# Antibody mutations against a Halomonas putative antitoxin

The target is a putative toxin-antitoxin system antitoxin component (TIGR02293 family) from Halomonas: MTPQQKQPHPDKNGPSHPEGKISNADADKIWESAIELFGGNEALARDWMNTEAMALDWRKPIDVMVDDPTAVMDLITRVAYGVYT

The starting antibody Fv, numbered sequentially along each chain: VH: DVQLQESGPSLVKPSQTLSLTCSVTGDSITNDFWSWIRKFPGNRLEYMGFVSYNGKTVYNPSLKSRISITRDTSKNQYYLDLNSVTTEDTATYYCANNPGTYWGQGTLVTVSA VL: DIVLTQSPATLSVTPGNSVSLSCRASQSISENLHWYQQKSHESPRLLIKYASFLESGIPSRFSGSGSGTDFTLSINSVETEDFGMYFCQQVRSALNTFGGGTKLEIK

Structure prediction before any mutation:
């Protein structure tokens, strides 16, 4: 049984706007978008967020969102459009 | 370092086909969705359509009988053909990826007798 | 057919003052809204992706907020280089659409 786990969030620190930090609010937005992509299925979204994606140079979306969150949002959007086969 | 550049005629006669080329460098066109967008006099933007990473197209319904978006993956180019143009098709035409991170410089096409 | 309505059509401002530009969607688009600036004879310049993510190289006086149907672009302390057209774009549906634009001009 895969345990239900919370989405990883980097801690916020004082004037922390540096490259590679993501706010909890921004991480939540990306997770909600991923969950919506799978029709509300959190387990599928979690698996997808933890799977290396060719479009992200074989990095996992969960790792990429920490330093390049809009790259993950772009991928989610493209996947939603690319359900055309 | 993805770059897009439009090329094609600046003047087209009514009833002819407007044909434009977008040349893409810095990425393969098989890795993204590729759009045509135009800006009319008076600053209105119109999304014309796209070709997807797998060659499938989506067209603006207002254009669907007249528009074709195609690609040549060996040249890393994609194309706009707009048939039966009128003076209302006078606009600046842009190529861009979808969802619109990268844009070409735009090319003004005038439709005039 | 997601329609974006931008208001006001024209916004006059004295440099140094702050402004907010509105974009309203005809149906929920979540956070799937981009903001562009376009100056005369230039390509659109992406300012903000996904309602609130500031694009690299865009001054921090620009910010975006909103979700669902009601979105705002804010410019804190407008500078003379900020005058021009501003467009919103929804990217929720495969057929993207643009708002009609807001012209930001000197008062």

All structures and effects here come from comparing computed models, not from measurement.

## The loops around target Asp74 and Arg78

Candidate 1 pairs heavy-chain Pro99→Phe with light-chain Phe53→Leu. The proline grazes target Asp74, while Phe53 rests against target Asp26, Pro69 and Thr70. The pair is predicted to be strongly affinity-reducing, and the starting design remains the reference. The pose shifts and Phe99 reaches target Asp74, Thr77 and Arg78, but Leu53 keeps only Thr70. Losing the broad ring may outweigh the gain.

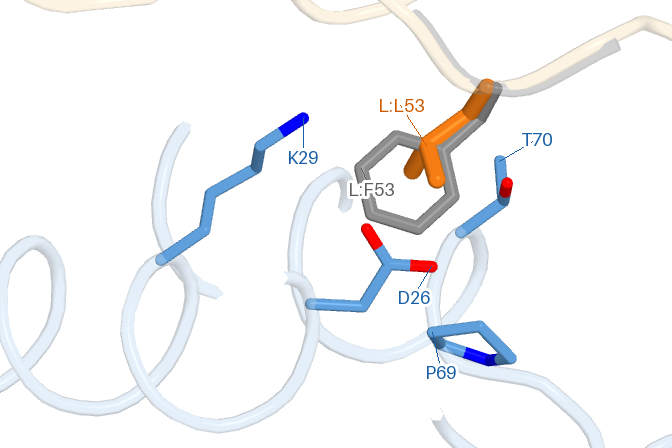
Light-chain Phe53→Leu near target Asp26, Pro69 and Thr70, with the old side chain gray, the new one orange and target residues blue. The close-ups each come from a single predicted structure, whose polar contacts are dashed; the text follows the consensus of the predictions, so the two can differ.

Candidate 2 makes light-chain Ser30→Asp and Lys49→Arg. Ser30 skims target Glu36; framework Lys49 lies against target Thr70 and forms a salt bridge with Asp74. The computed call: binding is down. Arg49 reproduces the lysine's contacts, whereas Asp30 brings negative charge near target Glu36, making repulsion the likelier cause.

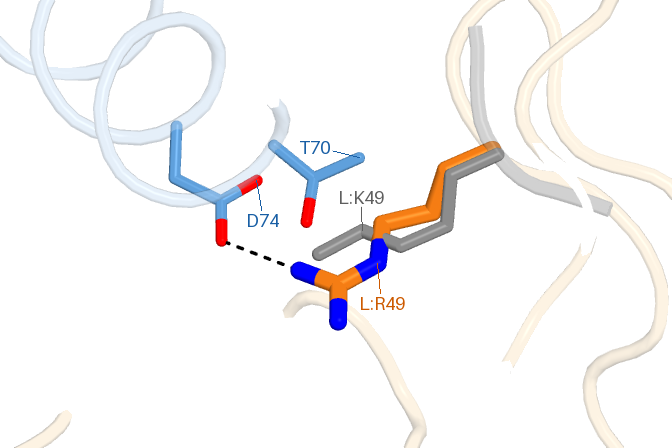
Light-chain Lys49→Arg beside target Thr70 and Asp74.

Candidate 3 makes heavy-chain Phe33→Trp and Pro99→Met. Phe33 leans on target Tyr81, and Pro99 hardly reaches Asp74. Predicted effect on affinity: beneficial, so this becomes the reference. In a shifted pose, Trp33 covers target Arg78 as well as Tyr81, and Met99 lies along Asp74 and Arg78. The larger side chains probably bury more surface, though their shares cannot be separated.

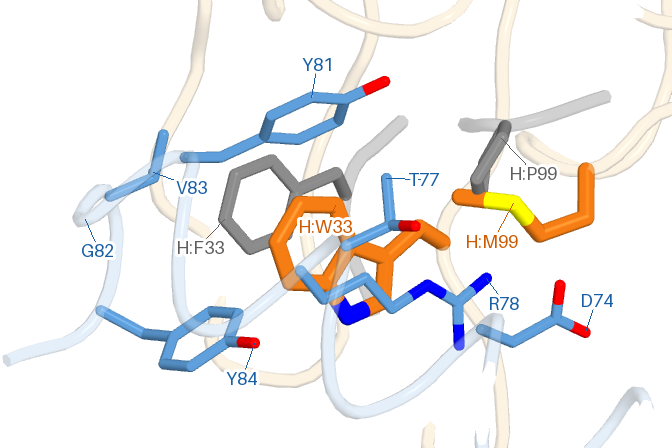
Heavy-chain Phe33→Trp and Pro99→Met near target Asp74, Arg78 and Tyr81.

## Around target Lys29 and the C-terminal tail

Candidate 4 combines heavy-chain Asn54→Arg with light-chain Ser52→Ala. Asn54 brushes target Tyr84, and Ser52 hydrogen-bonds to target Lys29. In the model, this change is sharply affinity-reducing. No reliable pose emerges. Alanine cannot make the serine's side-chain bond, but the bulky arginine could also be responsible.

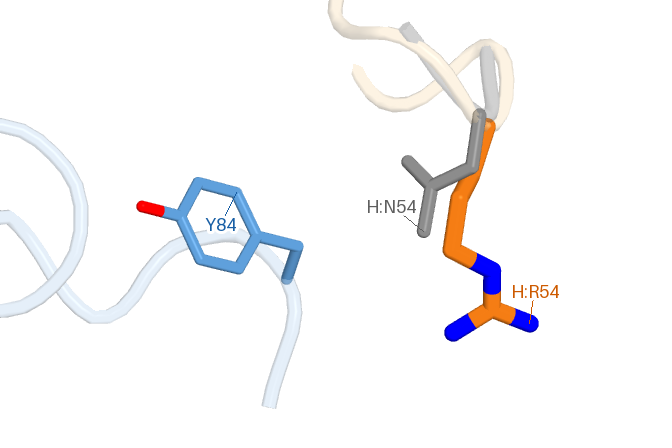
Heavy-chain Asn54→Arg near target Tyr84, overlaid on the reference pose.

Candidate 5 makes light-chain Glu31→Ser and Ser52→Asn. Glu31 touches target Lys29 but sits near the like-charged target Glu32; Ser52 bonds to Lys29. Predicted binding is up, and these mutations join the reference. Ser31 keeps its contact without the charge conflict, and Asn52 hydrogen-bonds to both target Asp26 and Lys29. An amide can donate and accept, which plausibly suits this acid-base pair. Either mutation may drive the gain.

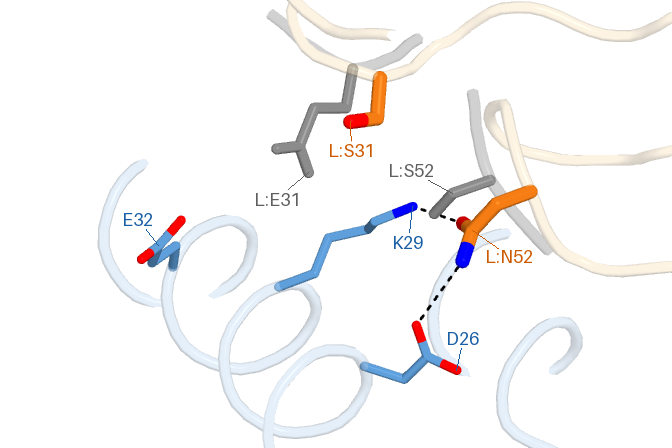
Light-chain Ser52→Asn and Glu31→Ser beside target Asp26, Lys29 and Glu32.

Candidate 6 makes light-chain Ser31→Asp and Asn96→Phe. Ser31 sits against target Lys29, and Asn96 hydrogen-bonds to target Tyr81. Expected effect on affinity: strongly detrimental. The complex cannot be placed with confidence. Restoring an acid near target Glu32 and removing the polar partner of Tyr81 are both plausible costs.

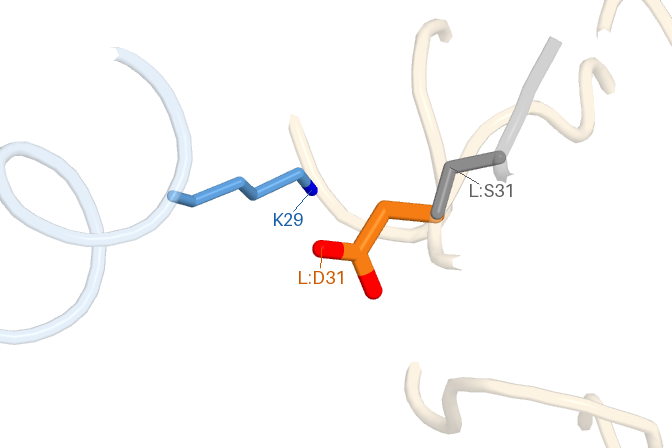
Light-chain Ser31→Asp beside target Lys29.

Candidate 7 joins heavy-chain Val58→Ala to light-chain Ala94→Pro. Val58 has no consistent target contact, while Ala94 meets target Tyr81. The variant is modelled as affinity-reducing. Ala58 also stays clear, and Pro94 adds target Tyr84, but heavy-chain Phe50 loses its contact with target Tyr81. Reaching the tail may come at the expense of the fit around Tyr81.

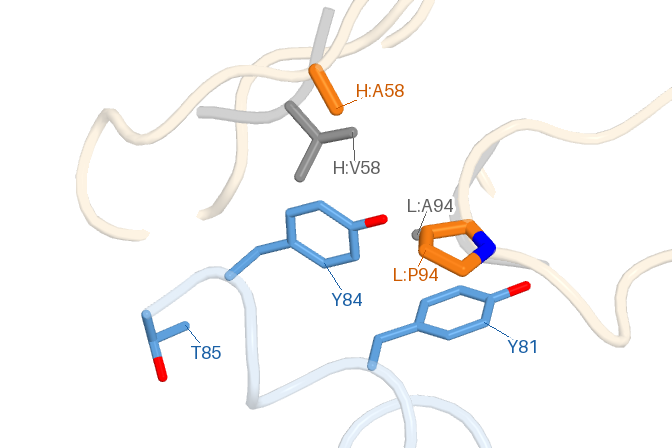
Light-chain Ala94→Pro and heavy-chain Val58→Ala near target Tyr81, Tyr84 and Thr85.

## The light chain along the target helices

Candidate 8 makes light-chain Asn32→Phe and Ala94→Pro. Asn32 only grazes target Met73 and Thr77, and Ala94 touches Tyr81. The prediction: binding is down. Phe32 settles against target Met73 and Pro94 again adds Tyr84, so the contacts do not explain the loss. The proline, shared with candidate 7, is a suspect.

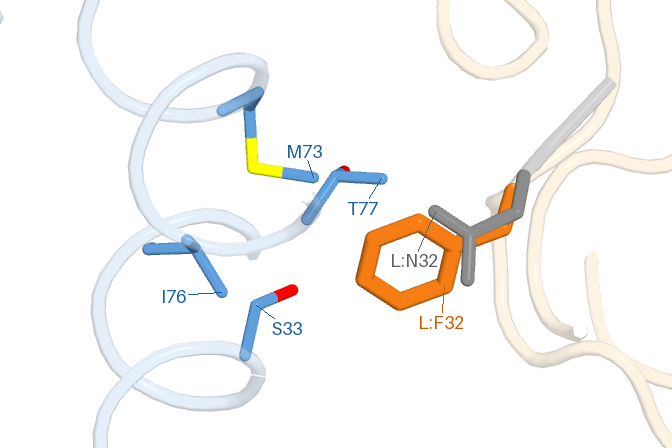
Light-chain Asn32→Phe near target Met73, Ile76 and Thr77.

Candidate 9 makes light-chain Tyr50→Phe and Ser93→Ala. Tyr50 lies across target Thr70, Met73 and Asp74, hydrogen-bonding to Asp74, Thr77 and the backbone of Met73 and Asp74; its own backbone bonds to target Lys29. Ser93 skims target Tyr81. Computed effect on affinity: severely detrimental. Ala93 remains marginal. Phe50 keeps the Lys29 bond and rests on Met73 and Asp74, but the other hydrogen bonds vanish, as does the salt bridge from light-chain Lys49. The hydroxyl probably organizes this patch.

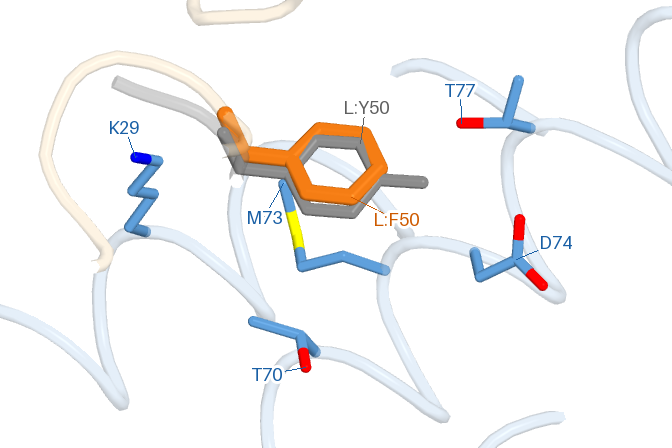
Light-chain Tyr50→Phe among target Lys29, Thr70, Met73, Asp74 and Thr77.

Candidate 10 makes heavy-chain Asp32→Glu and light-chain Arg92→Lys. The original residues form salt bridges with target Arg78 and Glu36, respectively. The pair is predicted to be affinity-neutral, and the reference stays. Both bridges survive, suggesting that charge matters more here than exact shape.

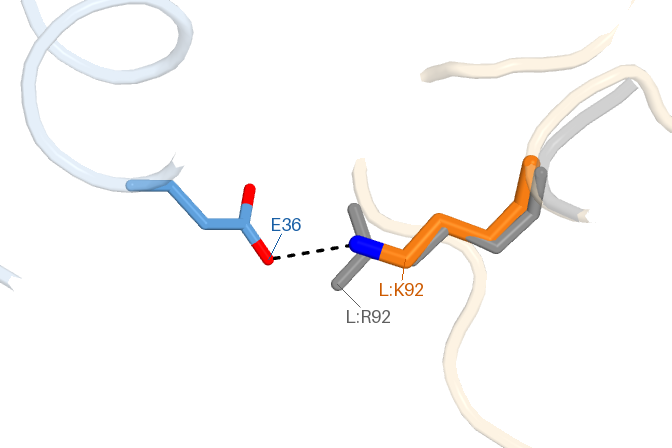
Light-chain Arg92→Lys beside target Glu36.

Candidate 11 makes light-chain Ser31→Asp, at the contact with target Lys29, and Ser93→Lys, at the fringe of target Tyr81. Modelled binding is far down. There is no dependable pose to inspect. Asp31 again accompanies a large loss, consistent with repulsion from target Glu32, though Lys93 may contribute.

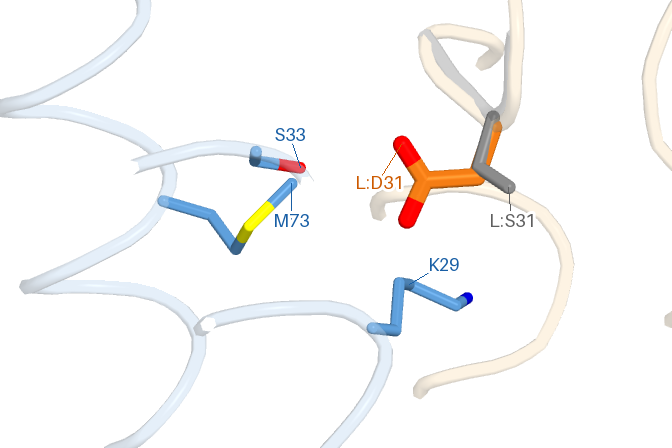
Light-chain Ser31→Asp near target Lys29, Ser33 and Met73, overlaid on the reference pose.

Candidate 12 makes light-chain Asn52→Arg and Val91→Leu. Asn52 links target Asp26 and Lys29, and the Val91 backbone bonds to target Tyr81. Predicted effect on affinity: strongly detrimental. Leu91 keeps that bond, and Arg52 forms a salt bridge with Asp26. However, light-chain positions 31, 50 and 52 all lose their hold on target Lys29, which the long, positive arginine may push away.

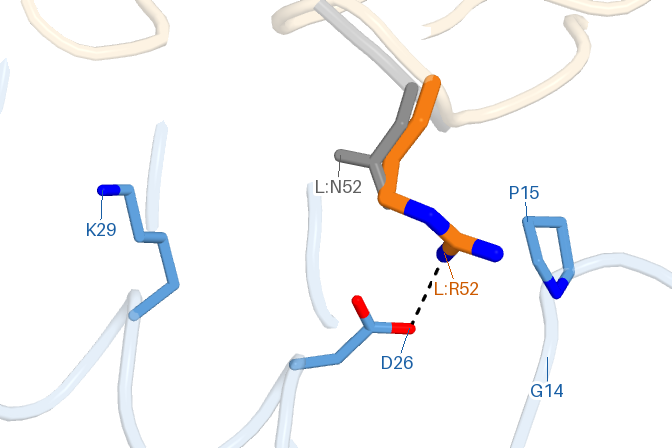
Light-chain Asn52→Arg near target Asp26 and Lys29.

## The residues around target Tyr81

Candidate 13 makes heavy-chain Phe50→Tyr and Tyr53→Phe. Phe50 presses against target Tyr81, while Tyr53 brushes Met54 in a target loop. The model marks this as a heavily affinity-reducing change. The pose moves, heavy-chain Tyr50 nearly loses Tyr81, and heavy-chain Phe53 makes no stable contact. The added hydroxyl may not fit beside Tyr81, although the one removed could matter too.

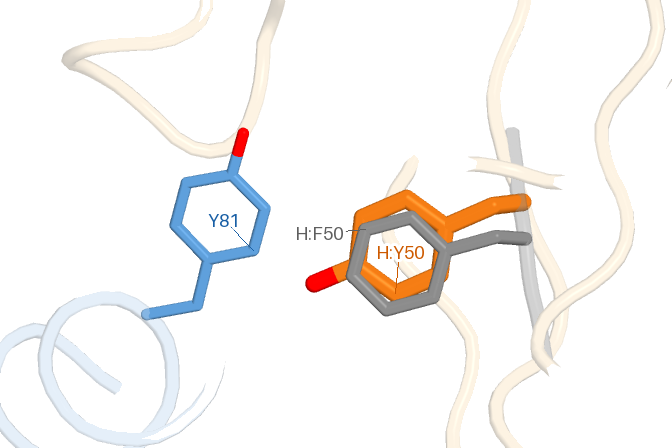
Heavy-chain Phe50→Tyr beside target Tyr81.

Candidate 14 makes light-chain Tyr50→Phe and Asn96→Thr. Tyr50 holds the network around target Asp74 and Thr77, and Asn96 bonds to target Tyr81. The computed call: binding is sharply down. The model finds no trustworthy arrangement. As in candidate 9, the hydroxyl is gone, and the shorter threonine may also fail to reach Tyr81.

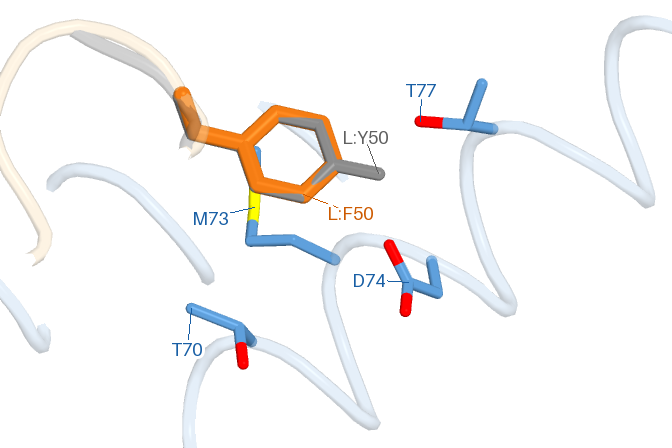
Light-chain Tyr50→Phe near target Thr70, Met73, Asp74 and Thr77, overlaid on the reference pose.

## The target face from Asp26 to Glu36

Candidate 15 makes light-chain Ser30→Ala and Asn52→Leu. Ser30 is at the edge of target Glu36, and Asn52 bonds to target Asp26 and Lys29. Expected effect on affinity: very detrimental. The binding mode is unresolved. Leucine is close to asparagine in size but has no polar group, so those bonds are the likely loss.

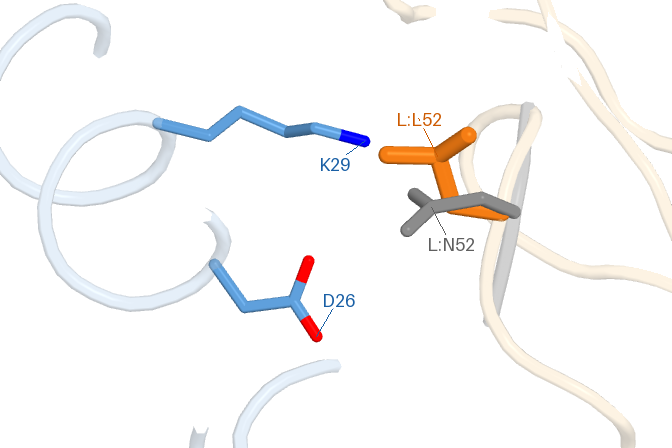
Light-chain Asn52→Leu beside target Asp26 and Lys29, overlaid on the reference pose.

Candidate 16 makes light-chain Ser31→Arg and Phe53→Ser. Ser31 touches target Lys29, and Phe53 spans target Asp26, Lys29, Pro69 and Thr70. This variant is predicted to be greatly affinity-reducing. Its placement is uncertain. Arginine could repel Lys29, and shrinking Phe53 gives up a broad surface, echoing candidate 1.

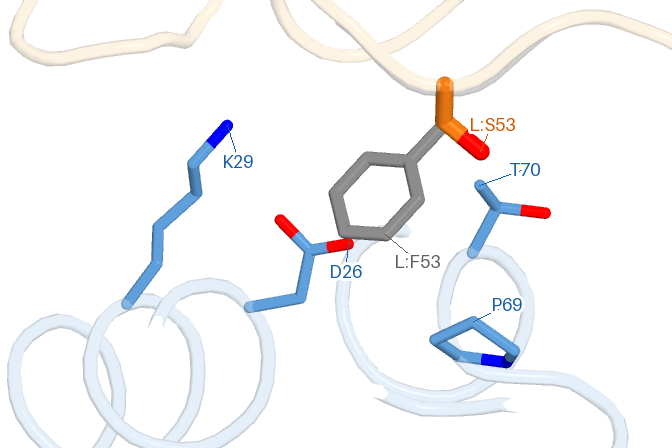
Light-chain Phe53→Ser near target Asp26, Lys29, Pro69 and Thr70, overlaid on the reference pose.

Candidate 17 combines heavy-chain Asn98→Ile with light-chain Ser30→Arg. Asn98 grazes target Arg78 and Tyr81, and Ser30 grazes target Glu36. Predicted binding is flat, leaving the reference in place. Ile98 meets Tyr81 and Arg30 forms salt bridges with target Glu32 and Glu36, but heavy-chain Met99 loses target Arg78. Gains and losses may cancel.

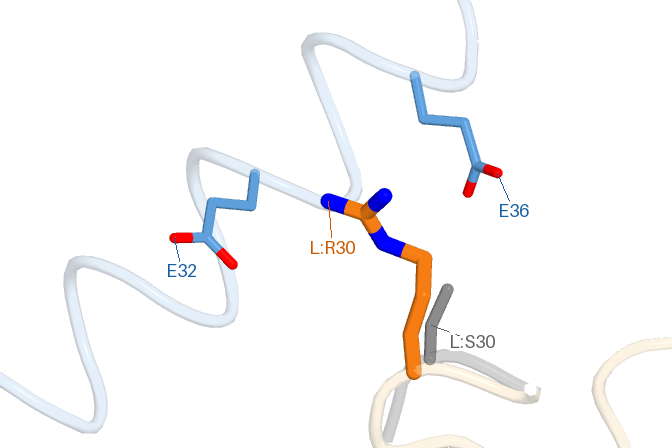
Light-chain Ser30→Arg beside target Glu32 and Glu36.

Candidate 18 makes light-chain Tyr50→Pro and Asn52→Phe. Tyr50 bonds to target Lys29 and the Met73 to Thr77 stretch, and Asn52 to target Asp26 and Lys29. Modelled effect on affinity: severely detrimental. No convincing pose results, probably because neither new side chain can supply the hydrogen bonds it replaces.

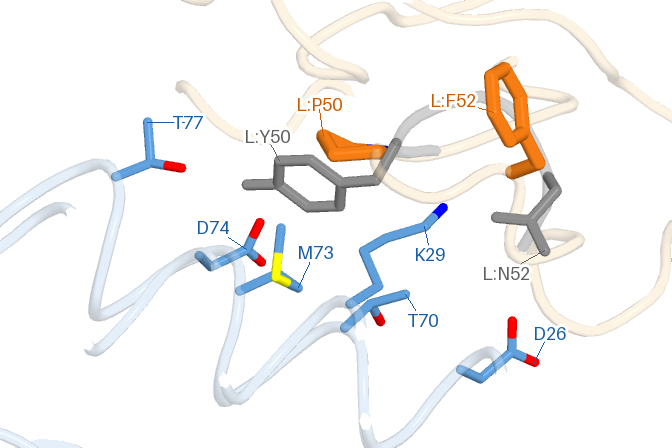
Light-chain Tyr50→Pro and Asn52→Phe near target Asp26, Lys29, Asp74 and Thr77, overlaid on the reference pose.

## What the predictions favor

Candidate 5 is the best design overall, carrying heavy-chain Phe33→Trp and Pro99→Met with light-chain Glu31→Ser and Ser52→Asn. Its interface is modelled confidently, and it is predicted to bind far better than the start.

Its sequence: VH: DVQLQESGPSLVKPSQTLSLTCSVTGDSITNDWWSWIRKFPGNRLEYMGFVSYNGKTVYNPSLKSRISITRDTSKNQYYLDLNSVTTEDTATYYCANNMGTYWGQGTLVTVSA VL: DIVLTQSPATLSVTPGNSVSLSCRASQSISSNLHWYQQKSHESPRLLIKYANFLESGIPSRFSGSGSGTDFTLSINSVETEDFGMYFCQQVRSALNTFGGGTKLEIK

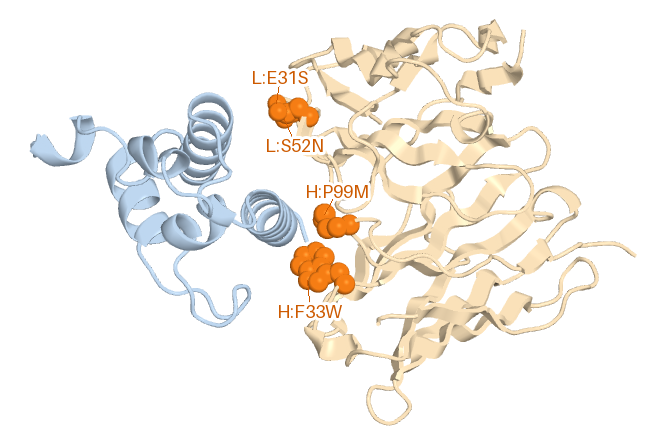
The final complex, with the target pale blue, the binder pale orange and side chains that differ from the start as orange spheres.

Because mutations come in pairs, single-position preferences are inferences. On the light chain, the predictions favor Tyr50, with its hydroxyl, at target Met73, Asp74 and Thr77, and a broad ring at position 53 over target Pro69 and Thr70. Target Asp26 and Lys29 appear to want compact, neutral, polar partners such as light-chain Asn52 and Ser31.

Target Arg78 suits an acid at heavy-chain position 32, with the bulk of Trp33 and Met99 alongside. Target Asp74 and Glu36 suit bases at light-chain positions 49 and 92. Target Tyr81 is best served by nonpolar contact from heavy-chain Phe50 and light-chain Ala94, plus hydrogen bonds from light-chain Asn96 and the Val91 backbone.

The predictions argue against acids at light-chain positions 30 and 31, arginine at 31 or 52, nonpolar residues at 52 and proline at 94. They also disfavor trading established contacts with target Lys29 or Tyr81 for new ones at the edge of the site.